The target is the ribosomal silencing factor RsfS from Alphaproteobacteria: MLNAQATEAASDVRPADHSDAGATANEIDPALVLETVQTVLDDNKAEDIVSFDLRNRTSVSDHMVICSGRSTTHVGALAEYMRQDLKKIGADIVAITGTGQGDWICVDANSVVVHIFRPEVRAYYQLEKMWDPKFDVNANANAA

The starting design is a 76-residue minibinder: MEEEKELKRFEKFLKFLKKAMKEFPDKIIIILLIMFKYRLKKWLKNGVSDKEIKEKVEEYINYFENVIKKIKKKIQ

Modelled complex:
Amino acid sequence: MLNAQATEAASDVRPADHSDAGATANEIDPALVLETVQTVLDDNKAEDIVSFDLRNRTSVSDHMVICSGRSTTHVGALAEYMRQDLKKIGADIVAITGTGQGDWICVDANSVVVHIFRPEVRAYYQLEKMWDPKFDVNANANAA
Amino acid sequence: MEEEKELKRFEKFLKFLKKAMKEFPDKIIIILLIMFKYRLKKWLKNGVSDKEIKEKVEEYINYFENVIKKIKKKIQ
Repeated sequence: MLNAQATEAASDVRPADHSDAGATANEIDPALVLETVQTVLDDNKAEDIVSFDLRNRTSVSDHMVICSGRSTTHVGALAEYMRQDLKKIGADIVAITGTGQGDWICVDANSVVVHIFRPEVRAYYQLEKMWDPKFDVNANANAA
Repeated sequence: MEEEKELKRFEKFLKFLKKAMKEFPDKIIIILLIMFKYRLKKWLKNGVSDKEIKEKVEEYINYFENVIKKIKKKIQ
């Protein structure tokens, strides 16, 4: 069951680290952001990590990373560790949003957007199908 | 000039999103809508100097809030 109530509660999880990143945070190399994200996920045993290079496909971000956590606690821990490490490198964290139940969390680090799901929620949403080359072929008419 | 470029970037994504809404389940689309909404909200919070662009961004935010609300009702 997906509870829509918490998707509007993004204000509960905000980038409190903006205080030290005032005028300079948004200049971090996207490759370093991506490396940081991937290292956090790998070190903390996130499952089924998939990365998409979006630089020539959409203007949302340079990269999108999708992964699974084994429990609502693990999903939350992954997001928190990611927040901490992104803060250490001065990355611009636009928002950390989710359902409030730990079954899906989105960490928007501007150049890299990370979606952390419980496996059953990930299977339900099938977000990575939007970036599957098969669907991209169907969207090539959209390049016009 | 830079605000105009940023607006064009969001409008290009909006075109993609509208096409995707016809091809993919609402449940997938809602994730992108929420992310895009918060991107626009952050842009407003950081300041948009061009009044016309600010008004368009506010219109887009309202549009996304309404669509998200409708989708949440359907999913529930």

The site on the target spans a strand surface bearing V94, W104, C106 and D108, loops around V60 and N110, and a largely helical stretch from Y124 to W131. The binder meets it mainly with its first and second helices. All structures and outcomes here come from computation, not from experiment.

## Round 1

The binder changes R to Q at position 9, R to I at 39 and K to V at 42. R9 touched target S59, while R39 and K42 formed salt bridges with target D108 and D92. By the model, binding is about as likely as before, and the swaps are dropped. The binder docks differently, with I39 and V42 against target F135, which may offset the lost bridges.

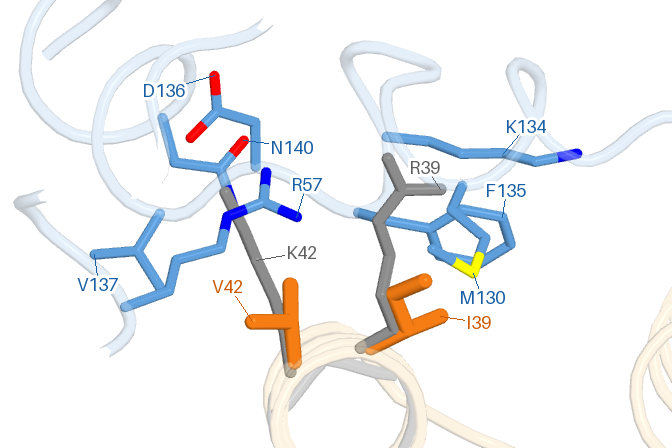
R39I and K42V near target M130 and F135, with the old binder laid onto the new pose (old side chains gray, new orange, target blue). In every panel, a dashed line is a polar contact in that particular model; a bond that most other predictions lack is treated as absent in the text.

## Round 2

Helix 2 takes L to Q at position 32 and K to F at 42. L32 rested on target M130; K42 touched target D92, I93 and V94. The model finds this design far more likely to bind, and it becomes the current lead. In a shifted pose, Q32 reaches target L127, M130 and W131, F42 lies on V94, and helix 1 gains contacts along target T58 to V60. Broader packing may explain the gain, though neither swap is tested alone.

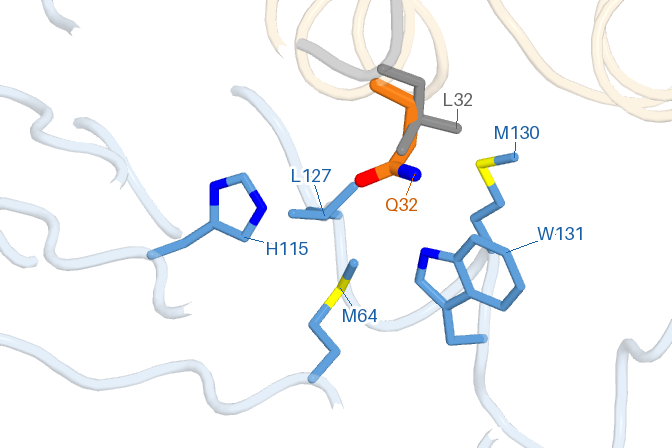
L32Q beside target L127, M130 and W131.

## Round 3

The swaps are F to L at position 10, I to M at 31 and R to K at 39. F10 touched target V60, I31 nestled among the target's W104, F117, Y125 and L127, and R39 paired with its D108. Predicted binding becomes far less likely. No reliable pose emerges, so contacts cannot explain the loss.

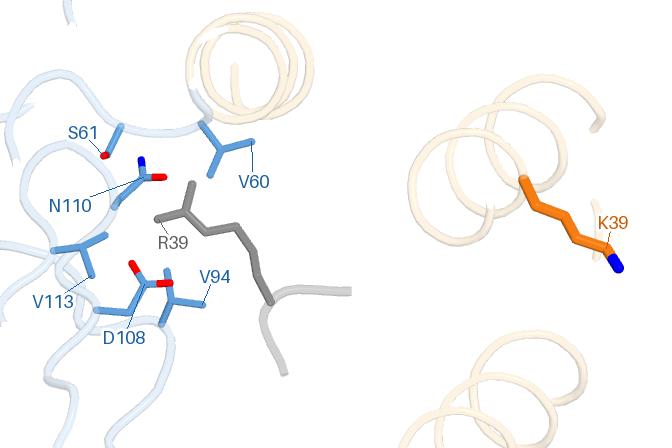
R39K near target D108 and N110, with the variant laid onto the earlier pose.

## Round 4

This round combines K to R at position 5, I to V at 28 and Y to E at 38. K5 had no steady partner, I28 touched target Q126, K129 and M130, and Y38 lay on target T97. The result is more likely to bind, by the model, and all three swaps enter the current lead. V28 retains Q126 and M130, E38 only grazes the target, and R5 stays free. Binder R39 adds target V94, but the contacts offer no clear cause.

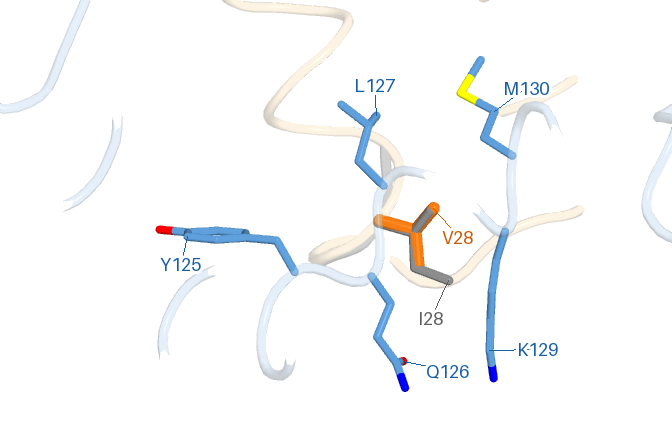
I28V beside target Q126, K129 and M130.

## Round 5

K to E at position 27 accompanies R to Q at 39. K27 leaned on target Y124; R39 bound target D108 and the backbone of V60 and N110. The modelled chance of binding falls. The pose shifts and E27 moves to target Y125. Q39 hydrogen-bonds to target S61 and D108 but, being neutral, forms no salt bridge, a possible cost.

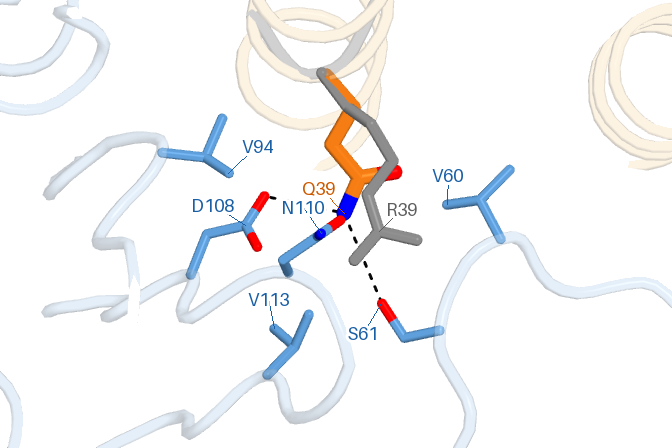
R39Q near target S61 and D108, with the old binder laid onto the new pose.

## Round 6

Next come I to M at position 31 and M to I at 35. I31 packed against target W104, Y125 and L127, and M35 against target C106. The model rates binding less likely. I35 keeps C106, but M31 turns toward target T97 and G98 as the pose shifts. Leaving Y125 and L127 may be the penalty.

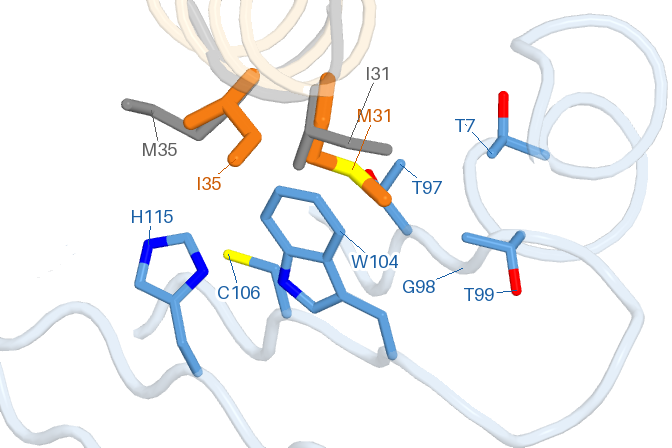
I31M and M35I near target T97, W104 and C106, with the old binder laid onto the new pose.

## Round 7

The only swap is M to V at position 35, where methionine touched target C106. Binding is more likely by the model, making this the current lead. V35 contacts both W104 and C106 of the target, and binder R39 gains a hydrogen bond to target S61. A short, branched side chain probably sits more snugly on these strands.

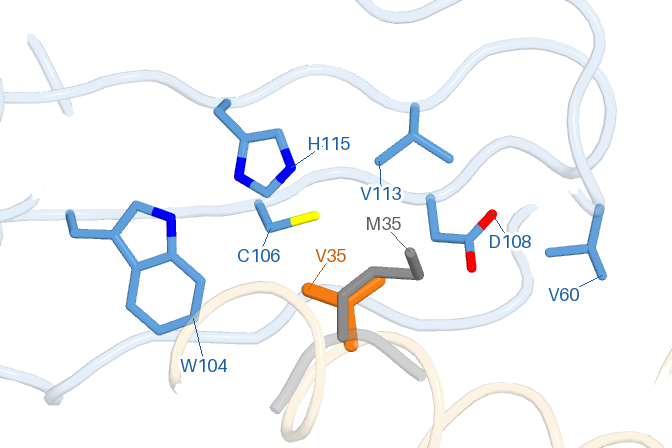
M35V beside target W104 and C106.

## Round 8

Helix 1 takes A to I at position 20, where alanine just brushed target M130. This design is less likely to bind, by the model. I20 packs against M130, but binder F13 and F16 lose target S59 and T58, and Q32 loses its hydrogen bond to target W131. The added bulk seems to disturb its neighbours.

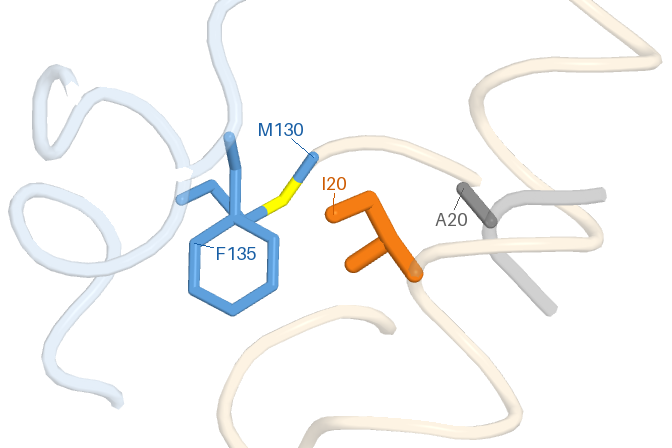
A20I near target M130 and F135.

## Round 9

The swaps are K to E at position 27, R to K at 39 and N to K at 46. K27 hydrogen-bonded to the backbone of target Y124, R39 to target V60, S61 and N110, and N46 had no steady partner. The predicted likelihood of binding drops sharply. K46 pairs with target D92, but the pose shifts, E27 leaves Y124, and K39 loses the bonds to V60 and S61. Those losses may outweigh the new bridge.

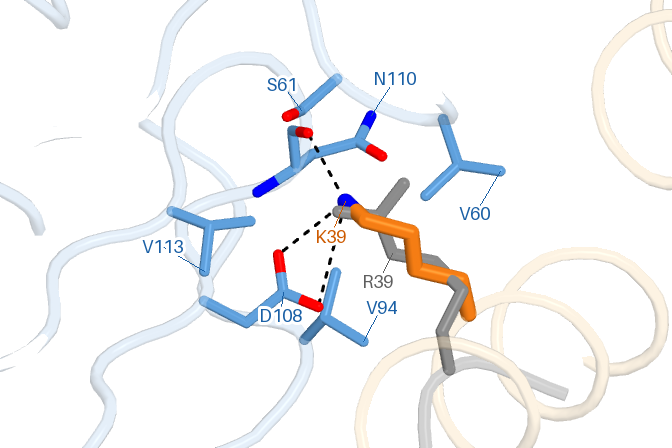
R39K among target V60, S61, D108 and N110.

## Round 10

R to K at position 39 now comes alone, replacing the arginine that linked target V60, S61, D108 and N110. By the model, binding is less likely. K39 keeps the D108 salt bridge but loses the hydrogen bond to V60's backbone. Charge alone appears insufficient here: arginine's broad guanidinium group can serve more partners than lysine's amine.

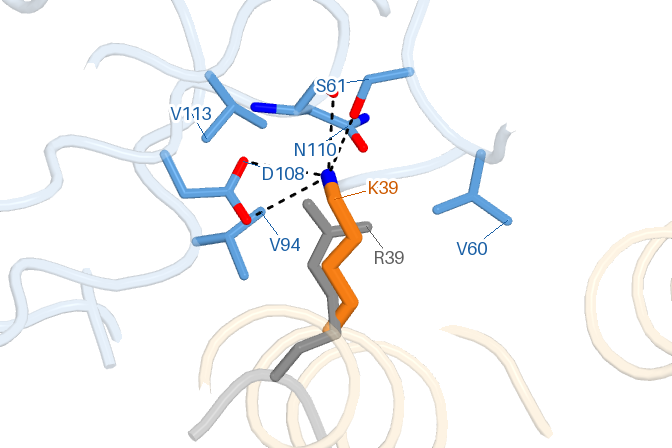
R39K near target S61, D108 and N110.

## Round 11

I to M at position 31 joins I to T at 34. I31 touched target W104, Y125 and L127; I34 grazed target T97 and W104. The model judges binding far less likely. M31 trades L127 for target F117, and T34 only skims T97. Binder residues 28 to 30 each lose a contact, suggesting that helix 2 sits less well.

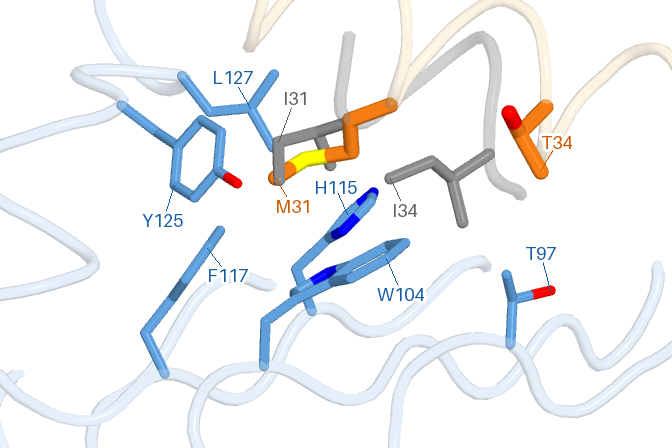
I31M and I34T near target T97, W104, F117 and Y125.

## Round 12

The design takes A to I at position 20, K to D at 22 and N to K at 46. Of the old residues, only A20 reached the target, lightly, at M130. It is far less likely to bind, by the model. I20 again meets M130 at the apparent expense of helix 1 contacts, D22 stays free, and K46 pairs with target D92. The contacts do not explain why the loss exceeds that of round 8.

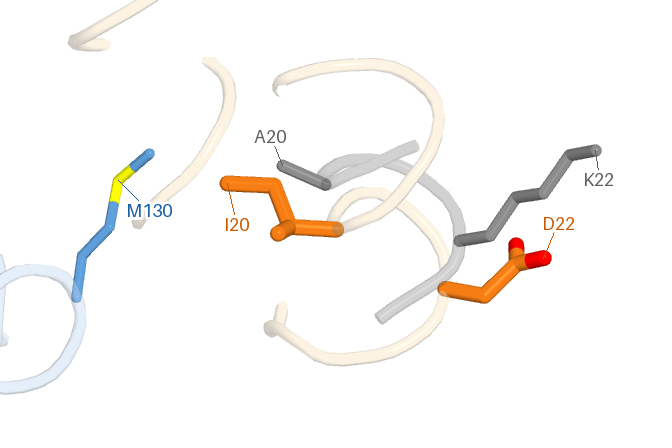
A20I and K22D, with target M130.

## Round 13

I to M at position 31 is tried by itself, replacing the isoleucine among target W104, Y125 and L127. The modelled chance of binding falls steeply. M31 reaches target F117 and loses L127, the pose shifts, and binder Q32 loses its bond to target W131. Both residues are hydrophobic, so shape probably matters: long, flexible methionine seems unable to seat the helix as isoleucine does.

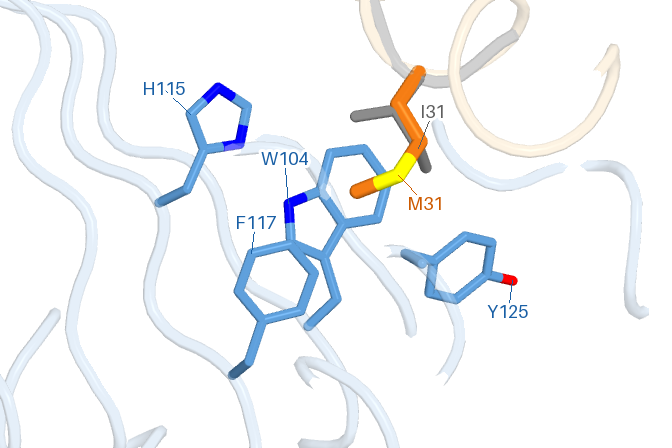
I31M near target W104, F117 and Y125, with the old binder laid onto the new pose.

## Round 14

K to E at position 27 is paired with R to K at 39. K27 held target Y124, and R39 the cluster around target D108. Binding is far less likely, by the model. K39 behaves as in round 10, while E27 touches target Y124 and Y125 without the backbone hydrogen bond. The larger loss implicates E27, perhaps because a carboxylate cannot donate to a backbone carbonyl.

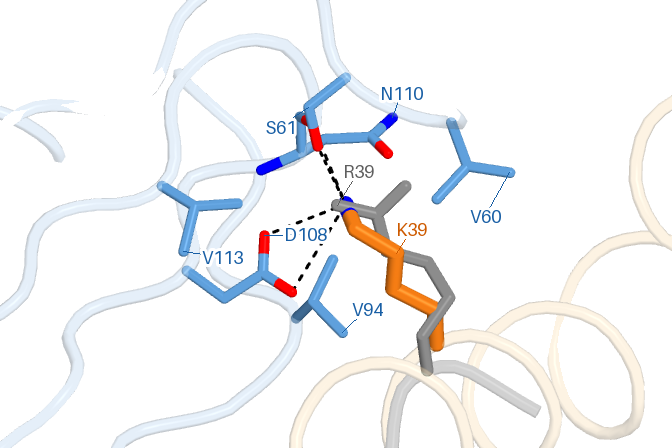
R39K beside target V60, D108 and N110.

## Round 15

Helix 3 takes E to K at position 55, which had no steady target contact. The model sees about the same chance of binding, and the current lead stays. K55 also has no partner, which probably makes the charge reversal harmless.

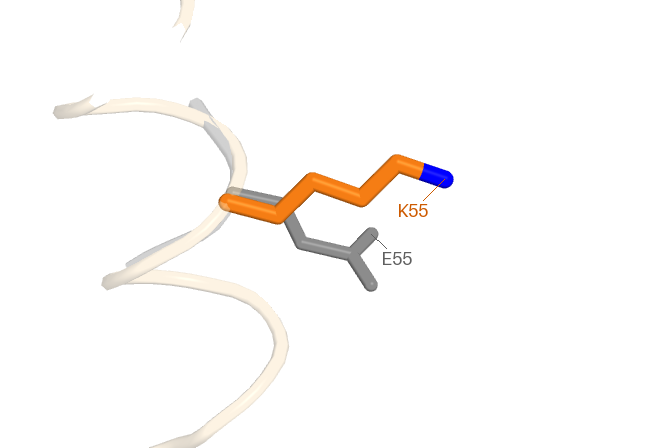
E55K, with no target residue close enough to draw.

## Round 16

The swap is V to I at position 67, another helix 3 residue without a steady partner. Predicted binding is essentially unchanged, and the swap is not kept. I67 stays off the target, though binder I34 gains contact with target W104.

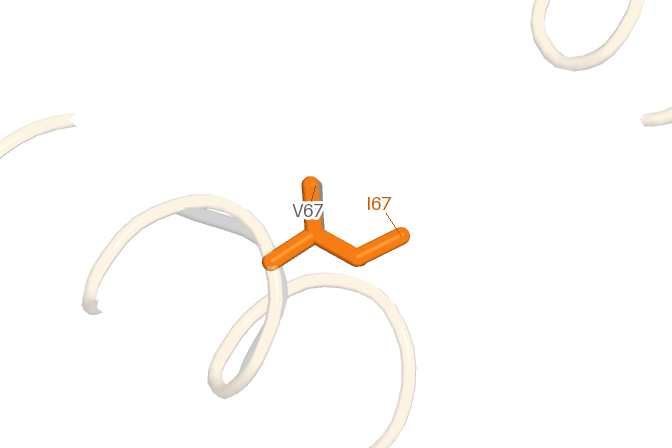
V67I, with no target residue close enough to draw.

## Round 17

P to K at position 25 comes with K to E at 27. P25, in a loop, had no steady contact; K27 bonded to the backbone of target Y124. The model makes binding far less likely. Both new residues touch Y124, and E27 hydrogen-bonds to it, but the backbone bond is gone and the pose shifts. Losing proline may also loosen the loop.

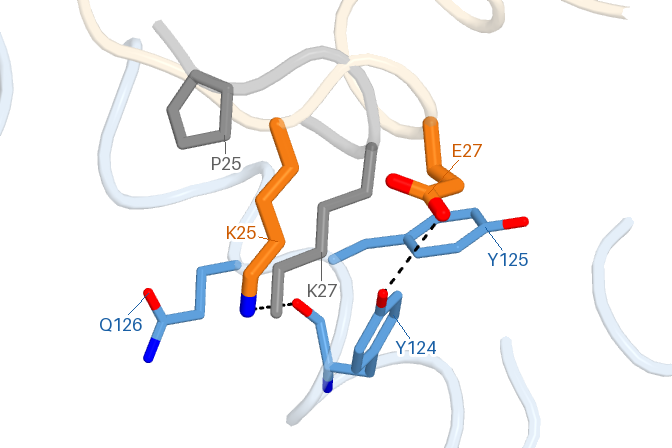
P25K and K27E near target Y124, Y125 and Q126.

## Round 18

I to M at position 31 is combined with N to K at 46. I31 lay among target W104, Y125 and L127, while N46 was free. Again the design is far less likely to bind, by the model. M31 turns toward target T97 and G98, the pose shifts, and binder K27 leaves target Y124. K46's salt bridge to target D92 apparently cannot compensate.

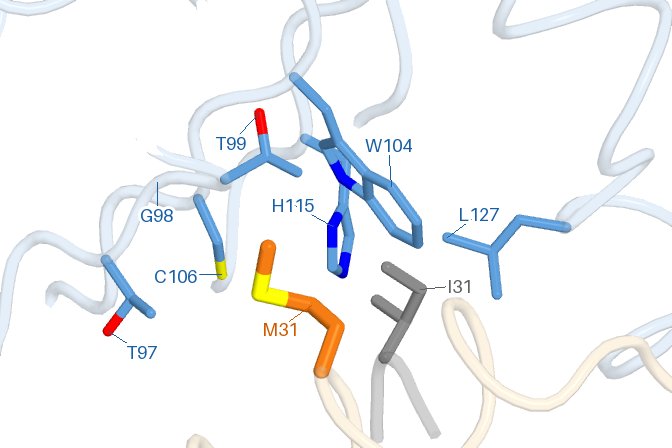
I31M near target T97, G98 and W104.

## What the target wants

The best design is the lead from round 7: MEEERELKRFEKFLKFLKKAMKEFPDKVIIIQLIVFKERLKFWLKNGVSDKEIKEKVEEYINYFENVIKKIKKKIQ

It carries K5R, I28V, L32Q, M35V, Y38E and K42F, and is far more likely to bind than the start, by the model.

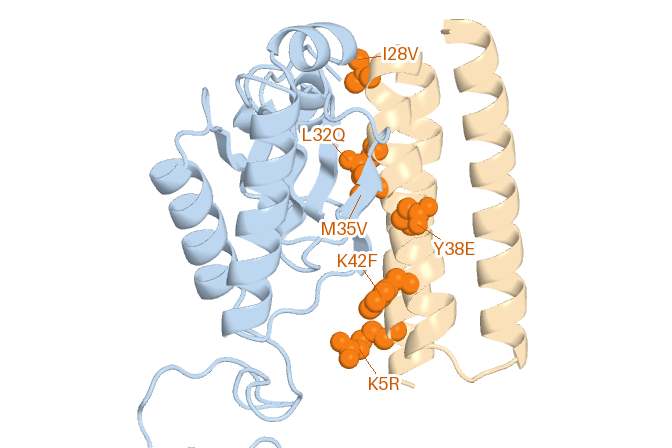
The whole final complex, target pale blue and binder pale orange, with changed side chains as orange spheres.

The predictions favor compact, branched hydrophobic residues at the centre of helix 2: I31 against target W104, Y125 and L127, and V35 against W104 and C106. On either side they favor hydrogen-bond donors, with K27 at the backbone of target Y124 and R39 at target D108 and the nearby loops.

The favored design also places Q32 by target M130 and W131, V28 by Q126 and M130, and F42 on V94, although these swaps were never isolated. Binder F10, F13, F16 and F24 spread aromatic packing over target T58 to V60 and K129 to W131.

In this pose, the predictions argue against methionine at binder position 31, glutamate at 27, lysine or probably glutamine at 39, and extra bulk at 20. A new salt bridge from position 46 rescues none of the designs carrying it, and the swaps tried in helix 3 make little computed difference.